Mutating a minibinder against L-rhamnose mutarotase

The target is L-rhamnose mutarotase: MPRVSFELRIDPARLDDYLARHSPVWPEMLAEIAASGRRNYSLFLGEGGRLVGYYEVDDDVAAQAYLAASEIATRWEAEMAPFFLGLDGRPDQAATALTEIFHLEDQLAESGSSPVPTTAESRAQ

The starting binder is: MSFEEELERLIEDNFERGIPIAVVAAHVAKAPDSRNARIAERLLKENGFNRLAAAIKQRRKKYEREEAQ

Modelled complex:
């Protein structure tokens, strides 16, 4: 399942309010996130209001199309937008996409492979 | 109208006429191969659609793997 990570900056003066809004997130917004196919979704807060998001999803183009058509997600994003620094008015599209440079299980699978070149048998399905 | 020309038009309409981003995203979801996915990725990055660009990049890589088989 593909992995996605992104970064935003929260206004440090408004961090406490931002955190309170996520404890809890609206139940109906939680349902919309799940319905979009995104899973293992976490937000991490660093120094200076750095916000790093991570989730897994089979098709994030489809997930973004679903959430963009959702009235609930649209209202949530509109309420969250004032918390972010440096935005052009689209918090869901203004986030910096992060590149994955390391994934342990991928590399373990490669190093655990036979030194003999593998055939395509295990991928025939 | 080509996939690229229609995407350019929808991006312009989003900025100028305020059409919903859902319409842009739905068209991007129709990219049928790695070539069109690469075009969409470039146009979306150039116009500030960063998360949608990242999403189509993942689909482009999937297409490239499939096309290389």

Every structure and every effect on binding described here is a computer prediction, not a measurement.

The first mutant pairs L52->R with A55->N in helix 4 of the binder. In the starting design, our baseline, L52 packs against target Q64 and makes backbone hydrogen bonds to Q64 and Q93, while A55 rests on target D60 and V61. The pair is predicted to be strongly unfavorable for binding. The mutant has no reliable placement on the target. Larger polar side chains may fit this close contact poorly, but we cannot divide the blame between them.

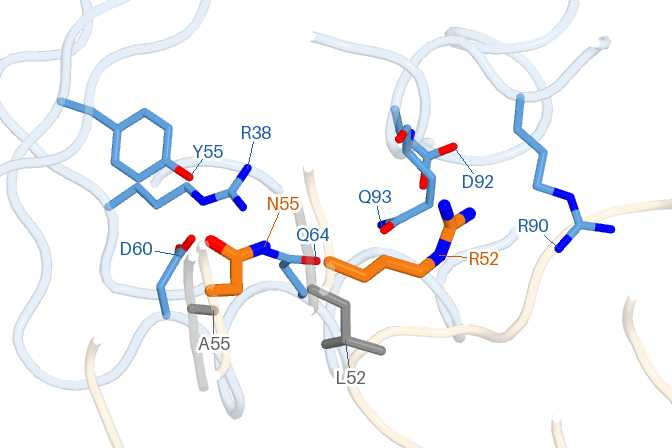
L52->R and A55->N laid onto the baseline pose, with old side chains gray, new ones orange, and target residues including D60, Q64 and Q93 blue. Only one of the repeated predictions is pictured each time, with dashes for its possible hydrogen bonds; the text goes by what most predictions agree on, which may be fewer bonds.

Now take A55->R alone, replacing the methyl group that meets target D60 and V61. For this mutant, we'd expect binding to be much weaker than the baseline's. No convincing complex emerges. Arginine could in principle pair with the aspartate, but there is probably too little room for it, and the baseline stays.

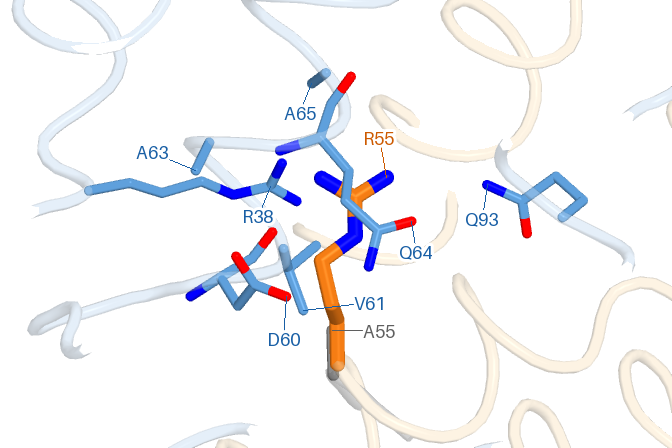
A55->R laid onto the baseline pose, near target D60, V61 and Q64.

The next mutant combines G48->P and R51->I. Binder G48, in a loop, only grazes target Q93. R51, in helix 4, lies against target F6, Q93 and A95, hydrogen-bonds to Y55, and makes backbone hydrogen bonds to Q64 and Q93. Introduce both and what you get is a steep decline in predicted binding. The binder's position becomes uncertain. Proline may distort the loop, or the beta-branched isoleucine may fit badly where a flexible chain lay.

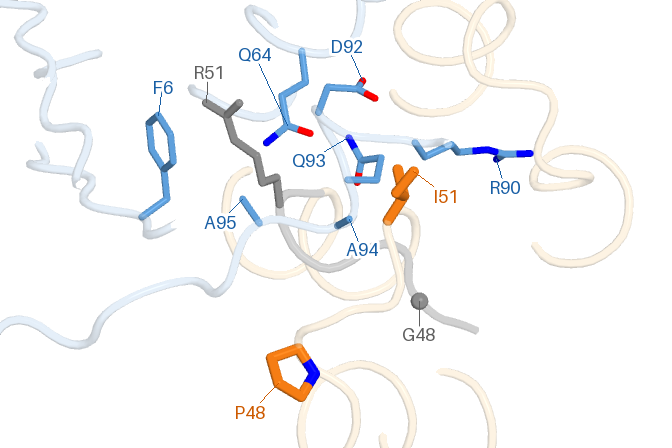
G48->P and R51->I laid onto the baseline pose, near target F6, Q93 and A95.

A22->L and I56->L alter separate helices. Binder A22, in helix 2, touches target A68 and A69, and I56, in helix 4, touches target V61. Together they are computed to be highly unfavorable for binding. There is no dependable complex to inspect. Both positions remain hydrophobic, so size or shape is the likely problem, at either site or both.

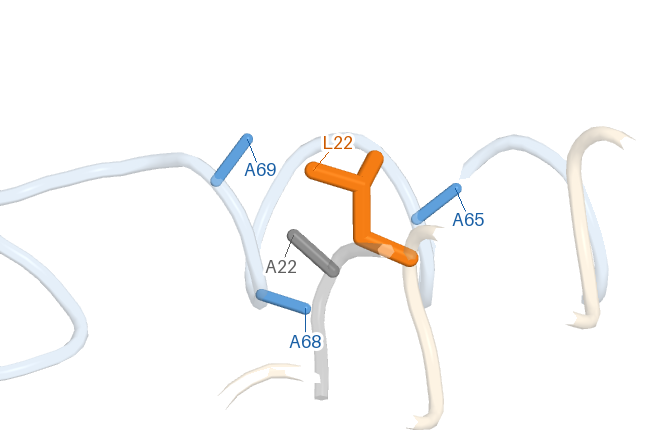
A22->L beside target A65, A68 and A69.

F49->W enlarges an aromatic residue in the binder loop before helix 4, where phenylalanine leans on target Q93. We'd expect this mutant to bind more strongly than the baseline. Tryptophan keeps that contact and also reaches target R90, although binder I21 loses touch with target Q93. The broader ring probably offers more surface to these long side chains. W49 joins the baseline.

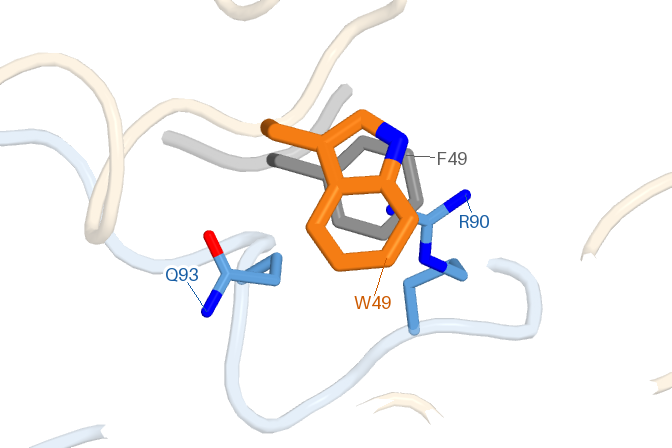
F49->W beside target R90 and Q93.

L52->V shortens the binder residue that sits against target Q64 and makes backbone hydrogen bonds to Q64 and Q93. Make this change and predicted binding drops sharply. The mutant finds no well-defined position on the target. Valine has less reach, branches close to the backbone and is less suited to a helix, so it may disturb both the packing and the hydrogen bonds. We keep leucine.

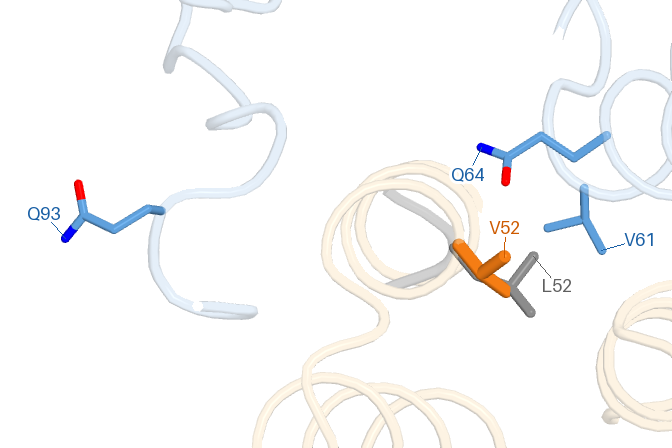
L52->V with target V61, Q64 and Q93.

Consider G48->T together with R59->A. Binder G48 brushes target Q93, while R59, in helix 4, forms a salt bridge with target D59 and lies against V61. The combination is predicted to be very unfavorable for binding. No trustworthy arrangement of the two proteins results. Alanine cannot make the salt bridge, and threonine may strain a loop shaped around glycine, so either could be responsible.

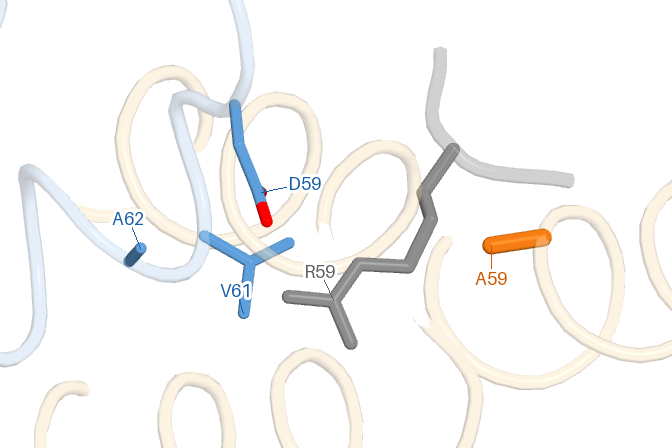
R59->A laid onto the baseline pose, near target D59, V61 and A62.

A25->L adds bulk to binder helix 2, where alanine touches target A65. For this mutant, we'd expect weaker binding than the baseline's. Leucine contacts target Q64 as well as A65. Binder I21 regains target Q93, and binder R51 adds target A97 and a hydrogen bond to the D92 backbone, but binder W49 loses target Q93. These contacts, mostly gains, do not explain the decline. The mutation is set aside.

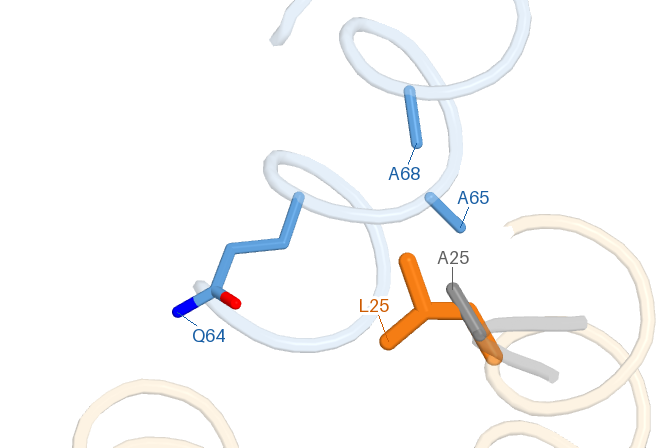
A25->L with target Q64, A65 and A68.

Next, A22->L appears alone, at the binder alanine facing target A68 and A69. Introduce it and what you get is a large loss of modelled binding. The binder cannot be placed reliably. The two helices probably approach too closely here for a bulky, branched side chain. This could account for the earlier result with I56->L, whose own effect remains unknown.

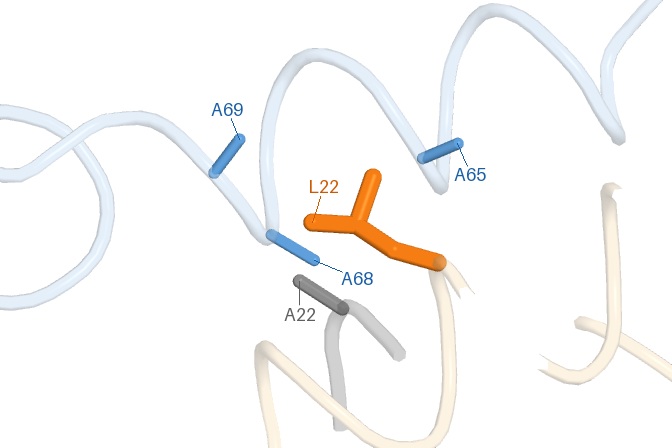
A22->L with target A65, A68 and A69.

Q58->E puts an acid in place of the helix 4 amide that hydrogen-bonds to the backbone of target R3. The mutation is predicted to be strongly unfavorable for binding. Glutamate makes no lasting target contact, and binder A22 loses target A68. Unlike glutamine, a charged glutamate side chain cannot donate a hydrogen bond, and nearby target D60 may also repel it.

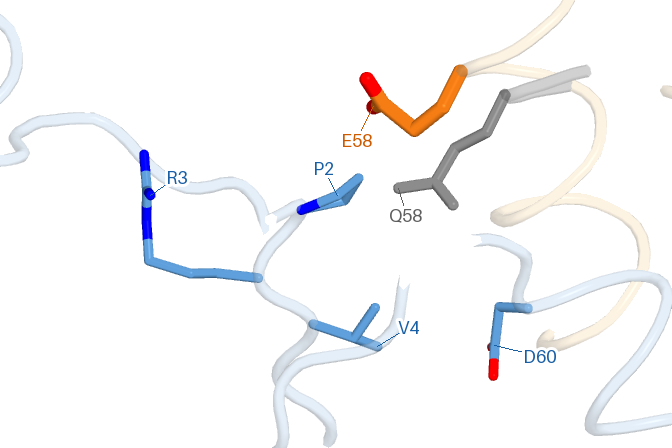
Q58->E near target P2, R3, V4 and D60.

A55->L places a larger hydrophobic group where the binder's alanine meets target D60 and V61. We'd expect binding far weaker than the baseline's. No credible bound structure is found. Because leucine is uncharged and fares poorly just as arginine does, size looks like the shared problem.

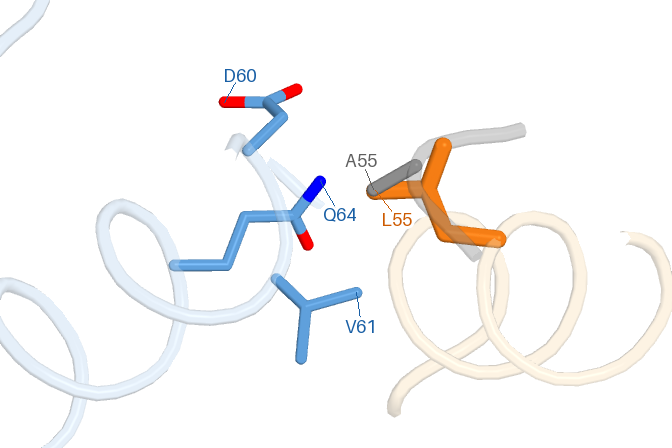
A55->L beside target D60, V61 and Q64.

Q58->T keeps a neutral polar group at the binder position that bonds to the target R3 backbone. Introduce it and the prediction is a decline in binding. Threonine touches target P2, but the hydrogen bond is gone, probably because the side chain is too short. Glutamine stays in the baseline.

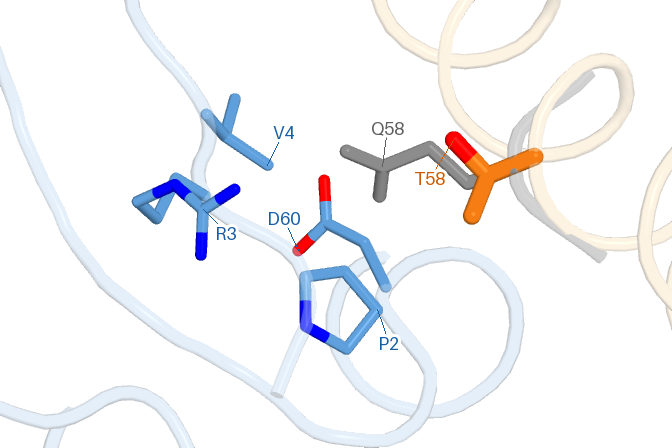
Q58->T near target P2, R3, V4 and D60.

R51->M removes a charge while keeping a long, unbranched chain. Besides packing against target F6, Q93 and A95 and bonding to Y55, the binder's arginine sits near another positive residue, target R38. The mutation is computed to be favorable for binding. Methionine gives up the Y55 bond but keeps the packing, adds target D92 and A97, and has backbone hydrogen bonds with Q64 and the Q93 main chain. Binder I21 gains target A68, while binder W49 loses target Q93. The site probably prefers a flexible hydrophobic chain that escapes repulsion from R38. M51 is carried forward with W49.

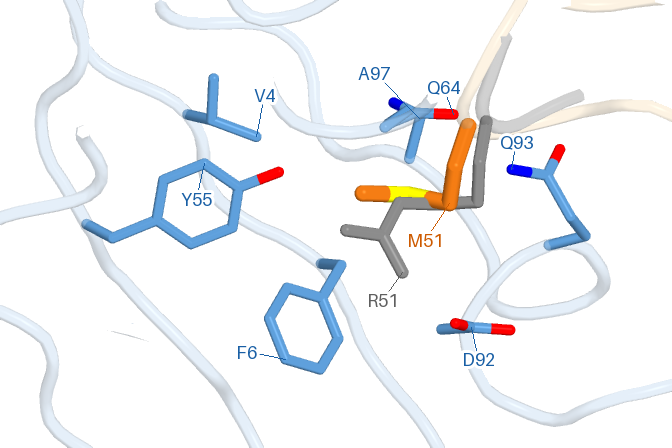
R51->M among target F6, Y55, D92, Q93 and A97.

Now combine A25->F with A54->S. Binder A25 rests on target A65, and A54, in helix 4, only skims target A97. For this mutant, we'd expect binding to be much stronger than the baseline's. Phenylalanine spans target A65, A68 and Q93, while serine remains at the margin of A97. Binder W49 recovers target Q93, and binder Q58 loses its bond to target R3, so that bond is evidently dispensable here. A ring bridging the target's helix and loop is a plausible explanation, but the two mutations are not separated, so the credit belongs to the pair. Both enter the baseline.

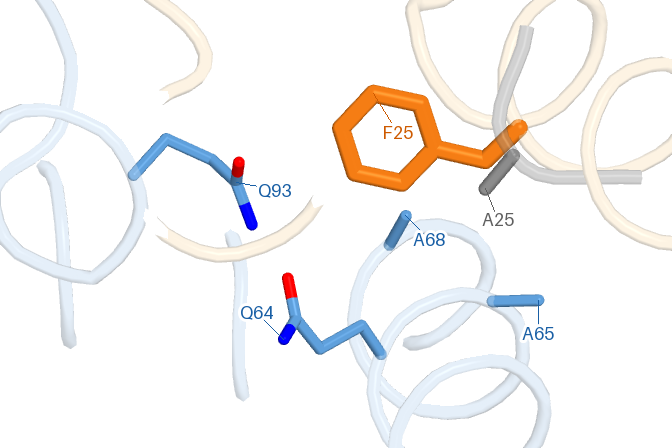
A25->F with target Q64, A65, A68 and Q93.

R59->Y exchanges the binder arginine that pairs with target D59 and covers V61 for an aromatic ring. Introduce it and what you get is a large fall in predicted binding. Tyrosine makes no salt bridge and scarcely reaches V61. Helix 2 suffers too, as binder I21, A22 and F25 lose target R90, A68 and Q93, respectively. The charge pair may therefore help seat the whole binder, and we keep R59.

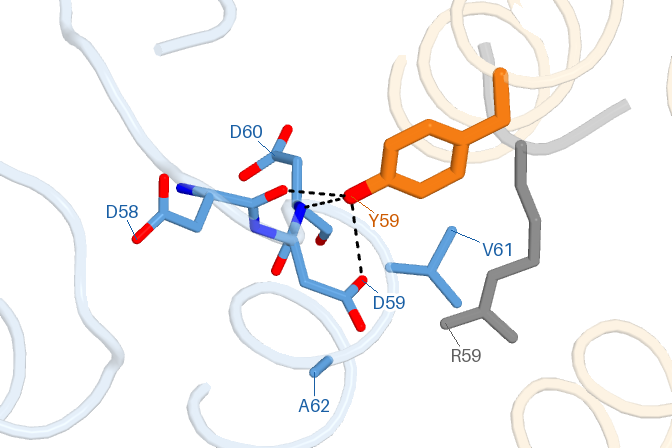
R59->Y near target D58, D59, D60 and V61.

A22->K brings a long, charged side chain to the binder position opposite target A68 and A69. It is predicted to be unfavorable for binding. Lysine keeps both contacts. Binder F25 gains target Q64 and binder Q58 regains its bond to target R3, but binder W49 loses target Q93. Lysine may bend aside more easily than leucine, yet still suit this tight, nonpolar spot less well than alanine.

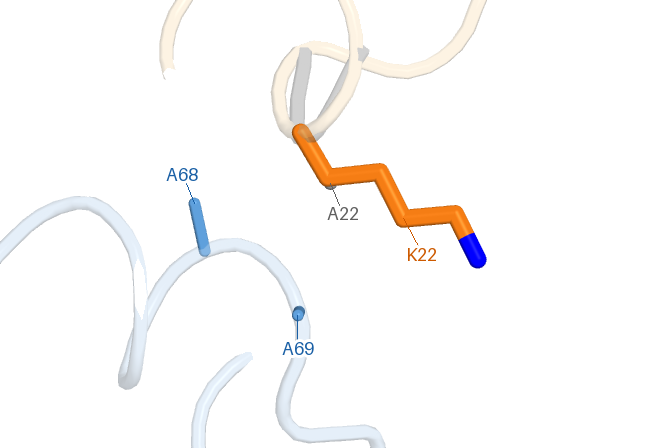
A22->K beside target A68 and A69.

F25->M swaps the binder ring lying across target A65, A68 and Q93 for a flexible chain. Here we'd expect binding to be weaker than the baseline's. Methionine reaches the same residues plus target Q64, and binder Q58 again bonds to target R3, but binder M51 loses its main-chain hydrogen bond with target Q93. Together with the leucine result, this suggests that a flat, rigid ring supplies something that hydrophobic bulk alone does not. F25 stays.

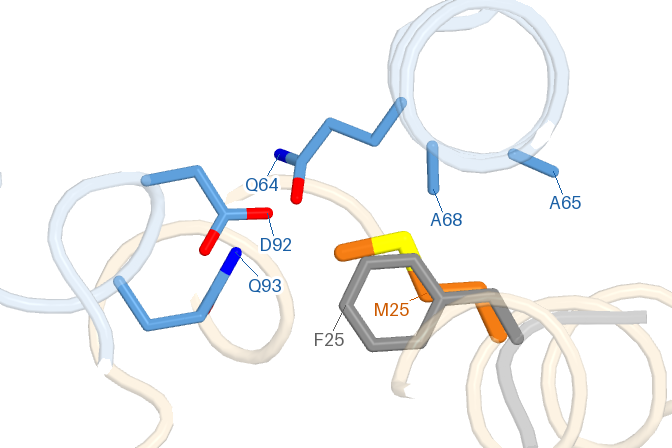
F25->M with target Q64, A65, A68 and Q93.

A55->T modestly enlarges the binder alanine set against target D60 and V61. Make this change and computed binding declines steeply. Threonine keeps those contacts and hydrogen-bonds to target Q64, which binder F25 now touches too. However, binder M51 loses its backbone bond to target Q64 and its contact with D92, and binder I56 comes off target V61. Even a small branch seems to push helix 4 out of position.

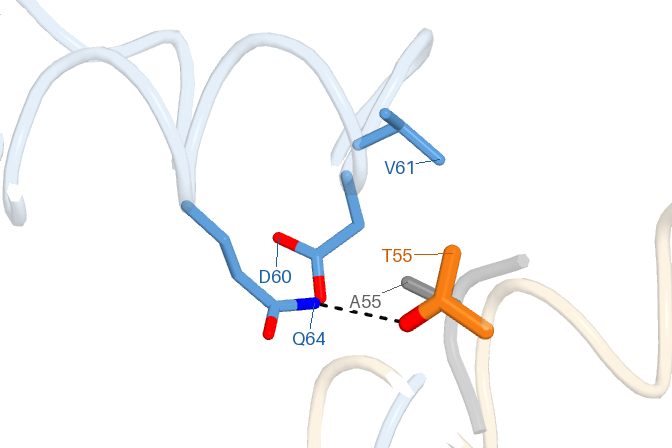
A55->T beside target D60, V61 and Q64.

A55->D puts a carboxylate at the same binder position, facing target D60 and V61. It is predicted to be very unfavorable for binding. Aspartate hydrogen-bonds to target Q64, but loses V61 and presses against the like charge of D60. Binder F25 gains target Q64, while binder I21 loses target A68 and R90 and binder W49 loses target Q93. Repulsion probably adds to the crowding suggested by every other replacement here, and alanine remains.

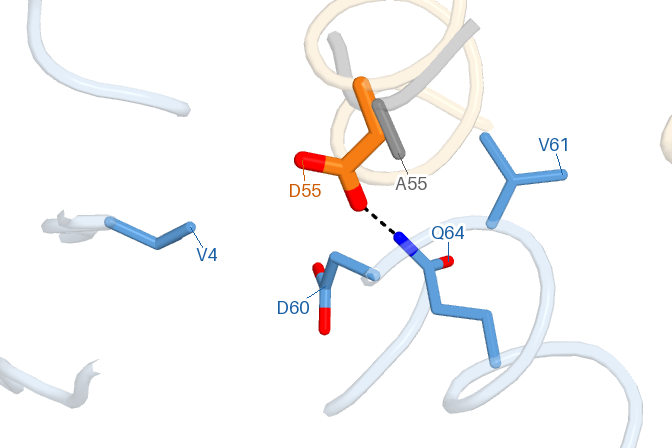
A55->D near target V4, D60, V61 and Q64.

The best design overall carries A25->F, F49->W, R51->M and A54->S. It has a confidently modelled interface and is predicted to bind far better than the starting design. Its sequence is: MSFEEELERLIEDNFERGIPIAVVFAHVAKAPDSRNARIAERLLKENGWNMLASAIKQRRKKYEREEAQ

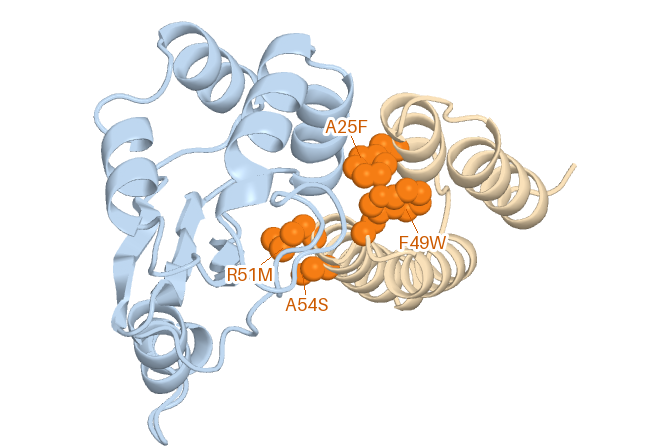
The whole final complex, with the target pale blue, the binder pale orange, and the side chains that differ from the start as orange spheres.

The predictions favor a binder that covers both the target helix from D60 to A69 and the target loop from R90 to A97. Around target Q93, they favor large side chains of particular shapes: phenylalanine at binder position 25 to span helix and loop, tryptophan at 49, and a flexible, uncharged methionine at 51 reaching target F6. Binder N50, M51 and L52 hold target Q93 through backbone hydrogen bonds, with leucine preferred to valine at 52. Binder I21 and I56 add hydrophobic packing, and arginine at 59 supplies the salt bridge to target D59. Glutamine is preferred at binder position 58, although its hydrogen bond is absent from the best design, and S54 has no demonstrated benefit of its own.

Where the helices meet closely, at binder positions 22 and 55, the predictions favor alanine. They argue against added bulk at either site, against acidic residues at 55 or 58 near target D60, and against giving up the salt bridge. A new contact is likely to help only if the rest of the binder stays well seated.